Designing a nanobody against a Bradyrhizobium cold-shock protein

How can a protein grip a surface where exposed aromatic rings lie among charged side chains? Rings offer nonpolar area to bury, while charges give up their water readily only when a suitable partner replaces it. This is the problem posed by our target, a cold-shock protein from an unclassified Bradyrhizobium. All structures and binding outcomes here come from computational prediction, and none is measured.

The target sequence is: MPIARVTFVNQNRGFGFLRPESERDADLFFPVSNVVTDFDSIEVGDRVDYETLHDDRKPVGRQSKAVAVRVIGR

The starting nanobody is: QVKLEESGGGLVQAGGSLRLSCAASGRISDNTIMGWFRQTPGKERELVAAIDTEEGETHYADSVKGRFTISRDNAKSTVYLQMNSLKPEDTAVYYCAAIQIATSPIYWGPGTQVTVSS

Folding the sequences together gives this model.
């Protein structure tokens, strides 16, 4: 599972950005509805694991968002 | 479907500046985050900057922070990327993107080439 840090969250608007720990991977958008842990309290600085959504019918990178985002630490 | 059209790309010397524009030709919902991505051959598109056009909050990749500024017009139909202190590594095709907060697809413009010579 790839690992990232949460770099931005806007709870009222329901989205954030992740910074992957791999320097080769770009930051990813996520809606808070893709957070699978049970808490309303995802915060900047949290460590998460995540998946990326790919659709074979679309160019690589067109689905550049994180899914199944799970807080694994602080 | 929103249609996006970029302009402002071109050839510039290192240290120079360019301003990219992205015009939306369809309806943009208030649940849309607008952004700029860039892509070099053989690599995936990488996020450069994003703005919540409703609230004005911004996000930047570390590699461009302090050099690039994303902004919007008052009508929330055009997004800009001011690129200062350009480096050869900023050379890429730059894509305007509309990210719907509640849905998966990102809507992309056709892209504009930015080339920074050393």
């Amino acid at each position: 599972m790839p690992i990232a840090r949460v770099t931005f969250v806007n709870q009222n608007r329901g989205f954030g950005f992740l910074r992957p720990e791999s320097e080769r991977d770009a930051d990813l958008f996520f809606p808070v509805s893709n957070v699978v842990t049970d808490f309303d309290s995802i915060e900047v600085g949290d460590r998460v694991d995540y998946e990326t959504l790919h659709d074979d019918r679309k160019p690589v990178g067109r689905q550049s968002k994180a899914v199944a985002v799970r807080v694994i630490g602080r | 479907q929103v249609k996006l059209e970029e302009s402002g790309g071109g050839l510039v010397q290192a240290g120079g500046s360019l301003r990219l524009s992205c015009a939306a030709s369809g309806r943009i919902s208030d649940n849309t985050i607008m952004g700029w991505f860039r892509q070099t051959p053989g690599k995936e598109r990488e996020l450069v900057a994003a703005i919540d056009t409703e609230e004005g909050e911004t996000h930047y990749a570390d590699s461009v922070k302090g050099r690039f500024t994303i902004s919007r017009d008052n009508a929330k139909s055009t997004v800009y990327l001011q690129m200062n202190s350009l480096k050869p590594e900023d050379t890429a095709v730059y894509y305007c993107a509309a990210i719907q907060i509640a849905t998966s697809p990102i809507y992309w413009g056709p892209g504009t080439q930015v080339t920074v010579s050393s």

Numbering runs sequentially along each chain, without an antibody numbering scheme, and every swap is in the binder. At the start, binder Ile33 and Ile101 rest on the target's Phe15, Leu47 and Ala50 on its Phe17, and Ile99 on its Phe29. These rings all project from strands. The target's loop residue Arg13 forms a salt bridge with binder Asp52 and a hydrogen bond with the backbone of binder Asp30.

The first variant combines Ile33→Tyr in CDR1 with Ile99→Met in CDR3, and predicted binding is greatly reduced. The isoleucines lie against target Phe15 and Phe29, but their replacements yield no reliable model of the complex. A bulky ring or a flexible chain may fit poorly here, though the two cannot be judged separately.

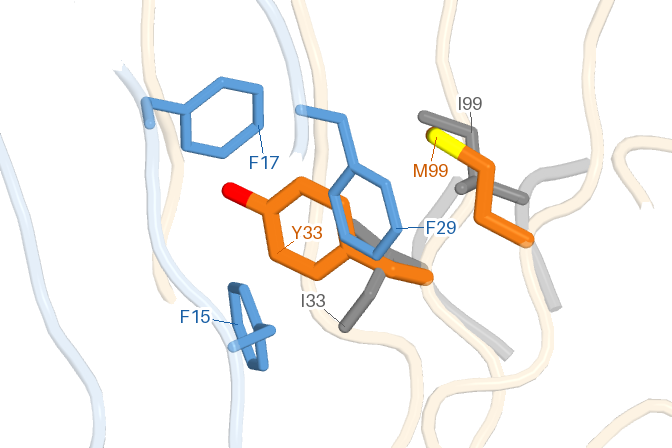
Ile33→Tyr and Ile99→Met near target Phe15, Phe17 and Phe29, with old side chains gray, new ones orange and target residues blue. Each close-up shows one of several predicted models, with close polar atoms joined by dashes; some don't hold up in repeat predictions, and the text doesn't count them.

Pairing Asn31→Gln in CDR1 with Ile101→Thr in CDR3 has a strongly negative predicted effect. Originally Asn31 only grazes target Arg13, while Ile101 covers target Phe15. The variant's placement is too uncertain to read contacts from, but a smaller, polar side chain beside that ring is a plausible cost.

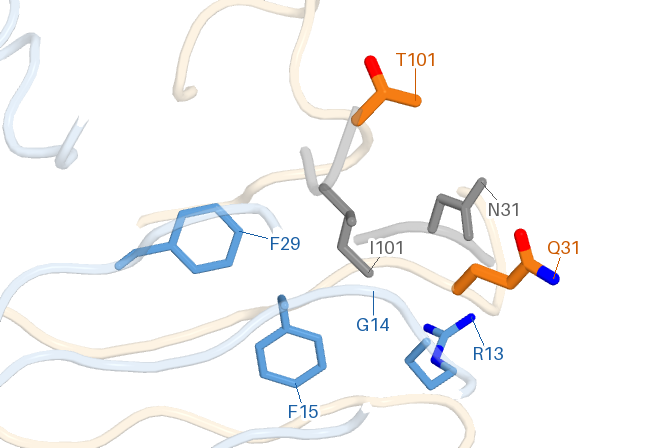
Ile101→Thr and Asn31→Gln, overlaid on the earlier design's pose, with target Arg13, Phe15 and Phe29.

With Glu54→Gly in CDR2 and Pro105→Asp in CDR3, predicted binding is improved. Gly54 gives up most of the glutamate's contact with target Arg13, while Asp105 forms a salt bridge with target Lys65 where proline had no lasting partner. The nanobody also shifts: its framework Lys43 and Glu44 engage the target's Glu23 and Arg24, and its His59 leaves target Phe17 and Asp27. The new charge pair is an appealing explanation, but the shift and the glycine may contribute. This becomes the best design so far.

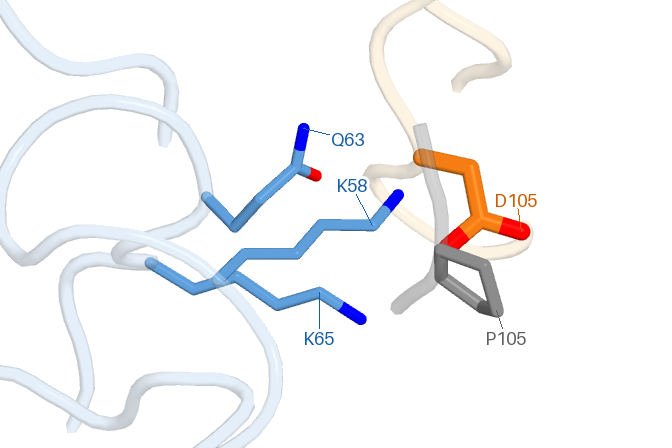
Pro105→Asp with target Lys58, Gln63 and Lys65.

Gly54→Ala and Thr58→Val, both in CDR2, leave predicted binding essentially unchanged. Alanine skims target Arg13 as glycine does, and binder position 58 has no regular partner with either side chain. Binder Glu55 loses a salt bridge to that arginine at no evident cost. Neither swap is kept.

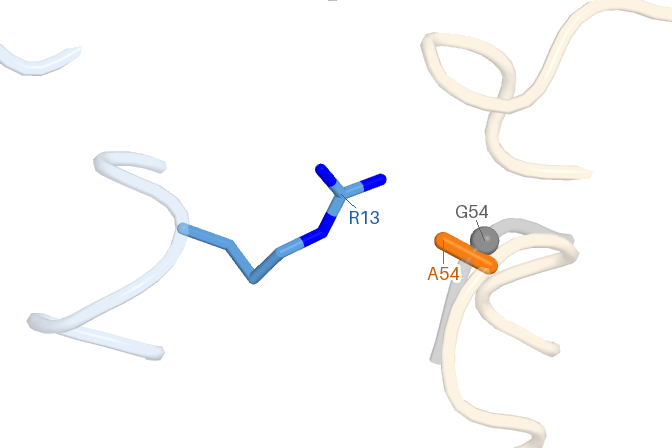
Gly54→Ala beside target Arg13.

The predicted effect of Glu55→His with Glu57→Asp, also in CDR2, is neutral. His55 still leans on target Arg13, without the glutamate's salt bridge. The shorter Asp57 retains a hydrogen bond to target Asn10 but no longer reaches target Phe8. This edge appears tolerant, and the best design so far stands.

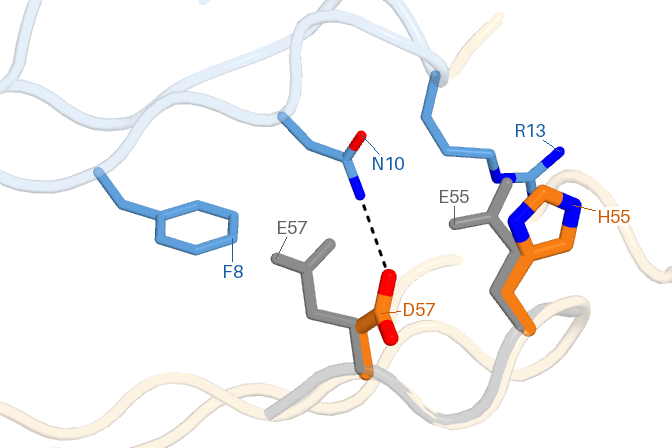
Glu55→His and Glu57→Asp with target Phe8, Asn10 and Arg13.

Glu57→Ile, together with Ser104→Ala and Ile106→Thr in CDR3, is predicted to stabilize the complex. Ile57 loses the hydrogen bond to target Asn10 and only brushes target Phe8. Ala104 keeps serine's contacts with target Phe29 and Lys65 and adds target Pro31, a nonpolar neighbor suited to a methyl group. Position 106 goes from a glancing touch on target Gln63 to a backbone hydrogen bond, and binder Ile33 now reaches target Phe17. No one swap can claim the gain, and all three are carried forward.

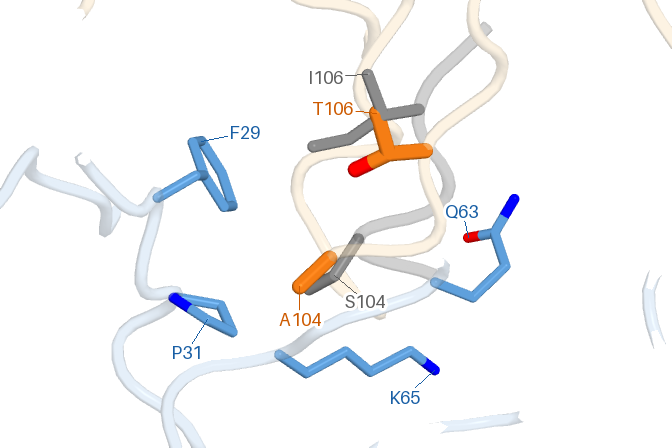
Ser104→Ala and Ile106→Thr with target Phe29, Pro31, Gln63 and Lys65.

Ile33→Val with Glu55→Arg makes no appreciable difference to predicted binding. Valine, though smaller, adds target Phe29 to the Phe15 and Phe17 that isoleucine touches. Arg55 loses the glutamate's hydrogen bond to target Asn10 and brings a positive charge close to target Arg13. A gain and a penalty may be cancelling. The variant is set aside.

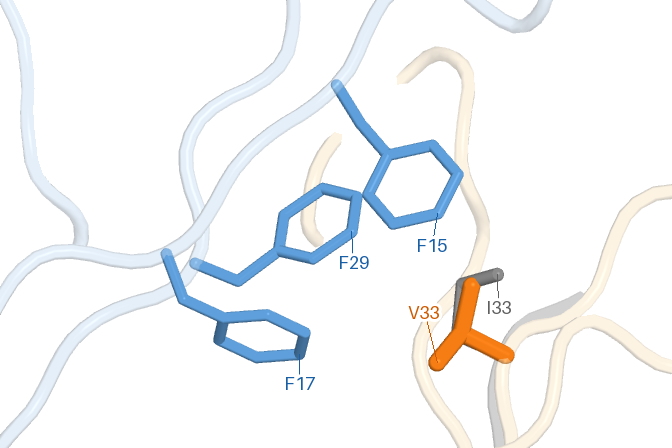
Ile33→Val with target Phe15, Phe17 and Phe29.

When Asn31→Tyr accompanies Ile101→Phe, predicted binding is reduced. Tyr31 remains as marginal to target Arg13 as asparagine. Ile101 spans target Phe15 and Phe29, whereas Phe101 meets Phe15 and Arg13 and abandons Phe29. An aromatic target does not necessarily call for an aromatic partner, and a branched side chain may fit between these rings better.

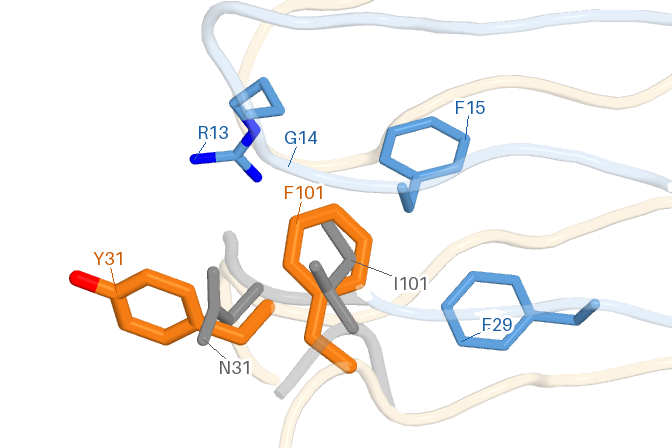
Ile101→Phe and Asn31→Tyr with target Arg13, Phe15 and Phe29.

Asp52→Pro in CDR2 and Tyr107→Asp in CDR3 leave predicted binding about where it is. Proline forfeits the salt bridge to target Arg13, while Asp107 makes one with target Lys58, where tyrosine had no stable contact. New hydrogen bonds involving the backbone also link binder Glu55 to target Arg13 and binder Thr106 to target Lys58. These gains may offset the loss, and the swaps are not adopted.

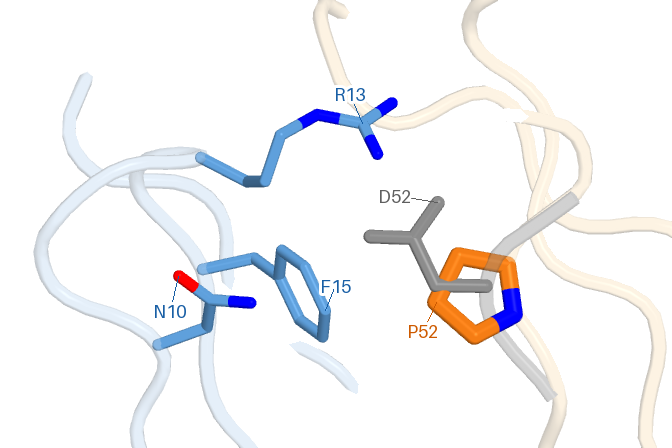
Asp52→Pro with target Asn10, Arg13 and Phe15.

For Ala50→Gly in CDR2 with Ile101→Pro, the predicted effect is negative. Glycine lacks the methyl group that meets target Phe17. Proline leaves target Phe15 and only skirts Phe29, and binder Asp30 loses its backbone hydrogen bond to target Arg13. Both swaps withdraw nonpolar surface from the rings, which probably explains the decline.

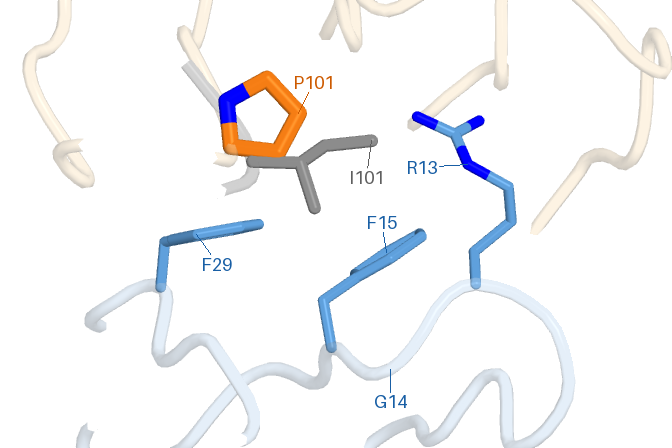
Ile101→Pro with target Arg13, Phe15 and Phe29.

Ile33→Ala and Ile99→Val are predicted to destabilize the complex severely. Both isoleucines reach target Phe17 in the best design so far, and neither replacement does: Ala33 keeps only target Phe15, and Val99 only target Phe29. Binder Phe37 gains contact with Phe17, but shrinking two neighbors together likely leaves the center loosely filled.

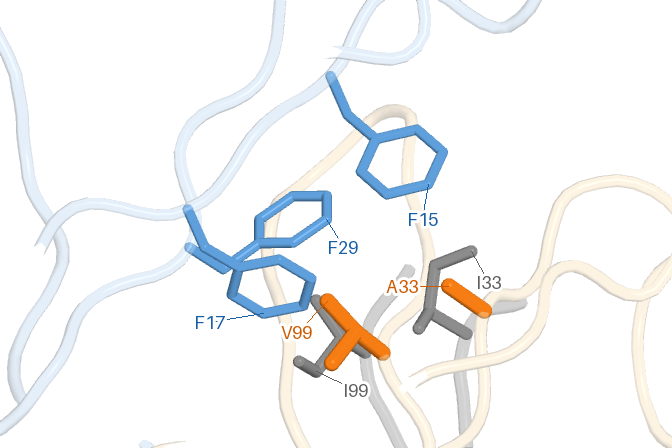
Ile33→Ala and Ile99→Val with target Phe15, Phe17 and Phe29.

A variant carrying Ile33→Leu, Asp52→Lys and Gly54→Ile shows a large drop in predicted binding. Leucine keeps target Phe15 and Phe17 and adds Phe29, but Lys52 and Ile54 make no sustained contact. Target Arg13 loses both the salt bridge from position 52 and the hydrogen bond from binder Asp30. Reversing a charge beside the arginine is the likeliest culprit, although the other swaps may share the blame.

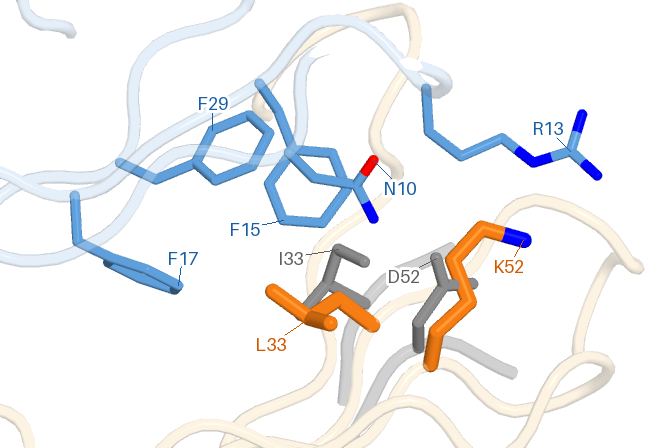
Ile33→Leu and Asp52→Lys with target Asn10, Arg13, Phe15, Phe17 and Phe29.

Ile33→Val returns, now with Glu55→Asp, and the predicted effect is positive. Valine again touches target Phe15, Phe17 and Phe29. Asp55 preserves the glutamate's hydrogen bond to target Asn10 and its contact with Arg13. Nearby, binder Asp52 settles against target Arg13 and Phe15, and binder Ile57 against target Phe8. This variant differs from the earlier valine variant only at position 55, so in this setting the prediction prefers a short acid to arginine. Valine's own share remains unknown. Both swaps enter the best design so far.

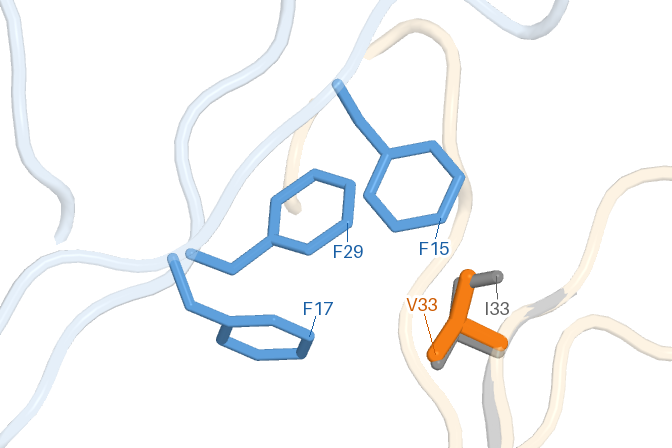
Ile33→Val among the target rings Phe15, Phe17 and Phe29.

With Asp52→Glu, Ile101→Tyr and Ala104→Gly, predicted binding is sharply reduced. The longer Glu52 hydrogen-bonds to target Asn10 instead of pairing with Arg13, although binder Asp55 takes up a salt bridge there. Tyr101, like phenylalanine before it, trades target Phe29 for Arg13. Gly104 retains only faint contact with target Phe29, Pro31 and Lys65. Two swaps thus uncover Phe29, which may account for much of the loss.

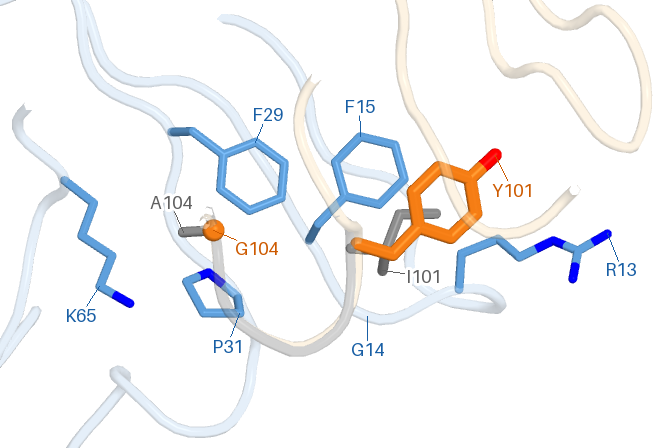
Ile101→Tyr and Ala104→Gly with target Arg13, Phe15, Phe29, Pro31 and Lys65.

Gly54→Asp with Thr106→Ile is predicted to destabilize the complex. Asp54 forms a salt bridge with target Arg13, which glycine scarcely reaches. Ile106 grazes target Gln63, where threonine by now has no persistent contact. Meanwhile binder Val33, Asp52 and Ala104 lose touch with target Phe17, Phe15 and Lys65, respectively. An added salt bridge does not guarantee a gain, perhaps because the fit loosens elsewhere.

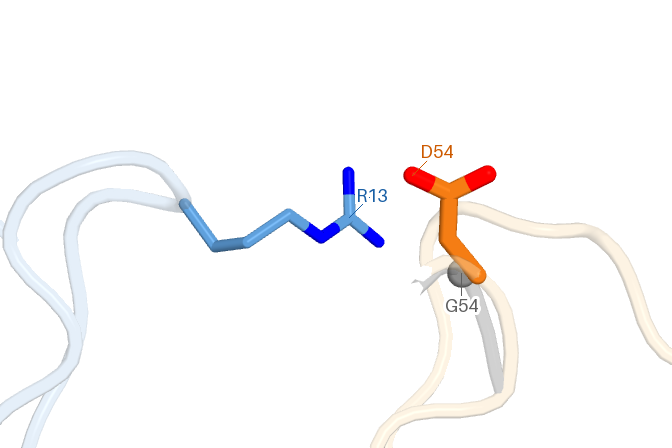
Gly54→Asp beside target Arg13.

Predicted binding is reduced by Asp55→Gln combined with Gln100→Phe and Ala102→Gly in CDR3. Gln55 stays against target Arg13 but loses the hydrogen bond to Asn10, and binder Ile57 slips off target Phe8. Position 100 remains at the fringe of target Phe29, and position 102 at the fringe of target Pro31 and Ser33. Losing the short acid may matter, but earlier variants shed that hydrogen bond without a net penalty, so the contacts explain this only partly.

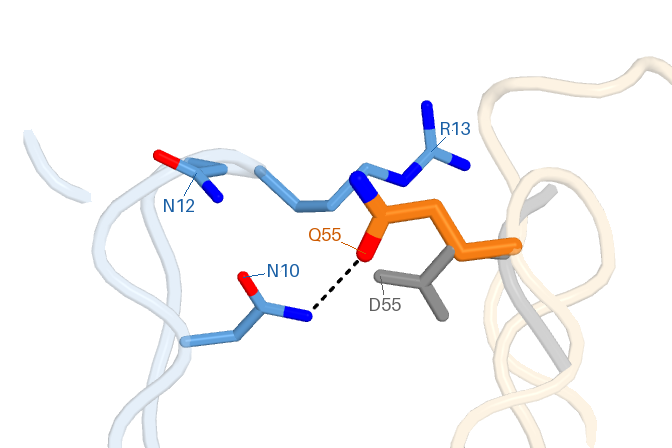
Asp55→Gln with target Asn10, Asn12 and Arg13.

Asn31→Gln with Asp52→Trp has a large negative effect on predicted binding. Gln31 loses asparagine's light touch on target Arg13. Trp52 lies against the arginine but gives up the salt bridge and the contact with target Phe15, while binder Asp55 and Ile57 lose their partners. The bulky indole probably displaces the surrounding loop.

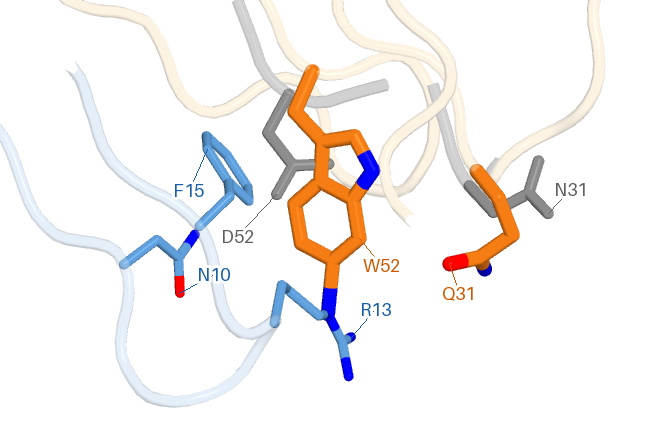
Asp52→Trp and Asn31→Gln with target Asn10, Arg13 and Phe15.

After Asn31→Asp, Gly54→Glu and Ala102→Ser, predicted binding is effectively unchanged. Asp31 stays peripheral to target Arg13, and Glu54 rests against it without a salt bridge. Ser102 keeps a slight contact with target Ser33 but not Pro31. Binder Val33 and Asp52 lose the same ring contacts as in the Asp54 variant, so those losses alone cannot explain that earlier decline. These swaps are not kept.

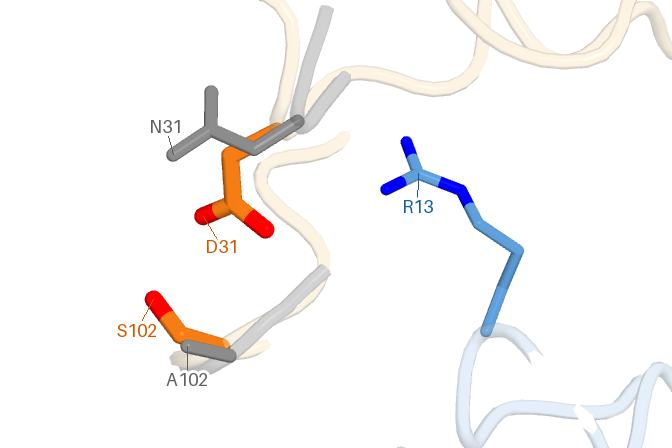
Ala102→Ser and Asn31→Asp, shown with target Arg13.

The best design overall carries Ile33→Val, Glu54→Gly, Glu55→Asp, Glu57→Ile, Ser104→Ala, Pro105→Asp and Ile106→Thr. Its predicted binding is greatly improved over the start, and its interface is modelled with confidence.

The final sequence is: QVKLEESGGGLVQAGGSLRLSCAASGRISDNTVMGWFRQTPGKERELVAAIDTGDGITHYADSVKGRFTISRDNAKSTVYLQMNSLKPEDTAVYYCAAIQIATADTYWGPGTQVTVSS

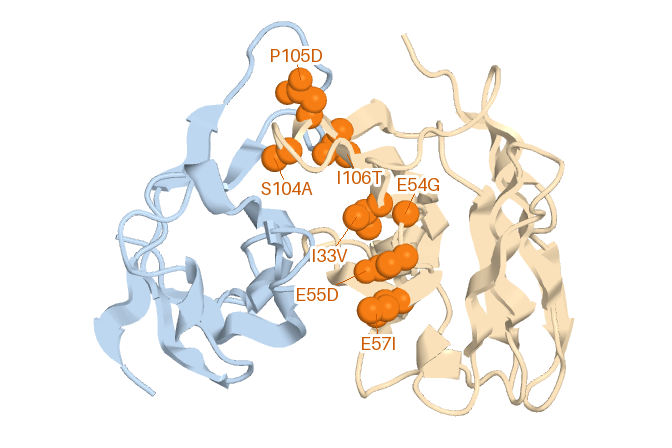
The whole final complex, with the target pale blue, the binder pale orange and side chains that differ from the start as orange spheres.

For this target, the predictions favor compact aliphatic side chains over its Phe15, Phe17 and Phe29: valine or isoleucine at binder position 33, isoleucine at 99 and 101, and alanine at 50 and 104. Variants that put aromatic rings at 33 or 101, or trim this cluster much further, all fare worse, though always alongside other swaps.

Around that center, the predictions favor well-placed short acids on the binder: Asp52 at target Arg13, Asp55 at target Asn10 and Arg13, and Asp105 at target Lys65. Binder Ile57 and His59 cover target Phe8, and the framework from Lys43 to Leu47 holds the target loop from Glu23 to Asp27. Longer, bulkier or positive residues at binder position 52 are best avoided, and extra acids around target Arg13 bring no predicted gain. Binder positions 31, 54, 58 and 102 accept some changes but appear to offer little.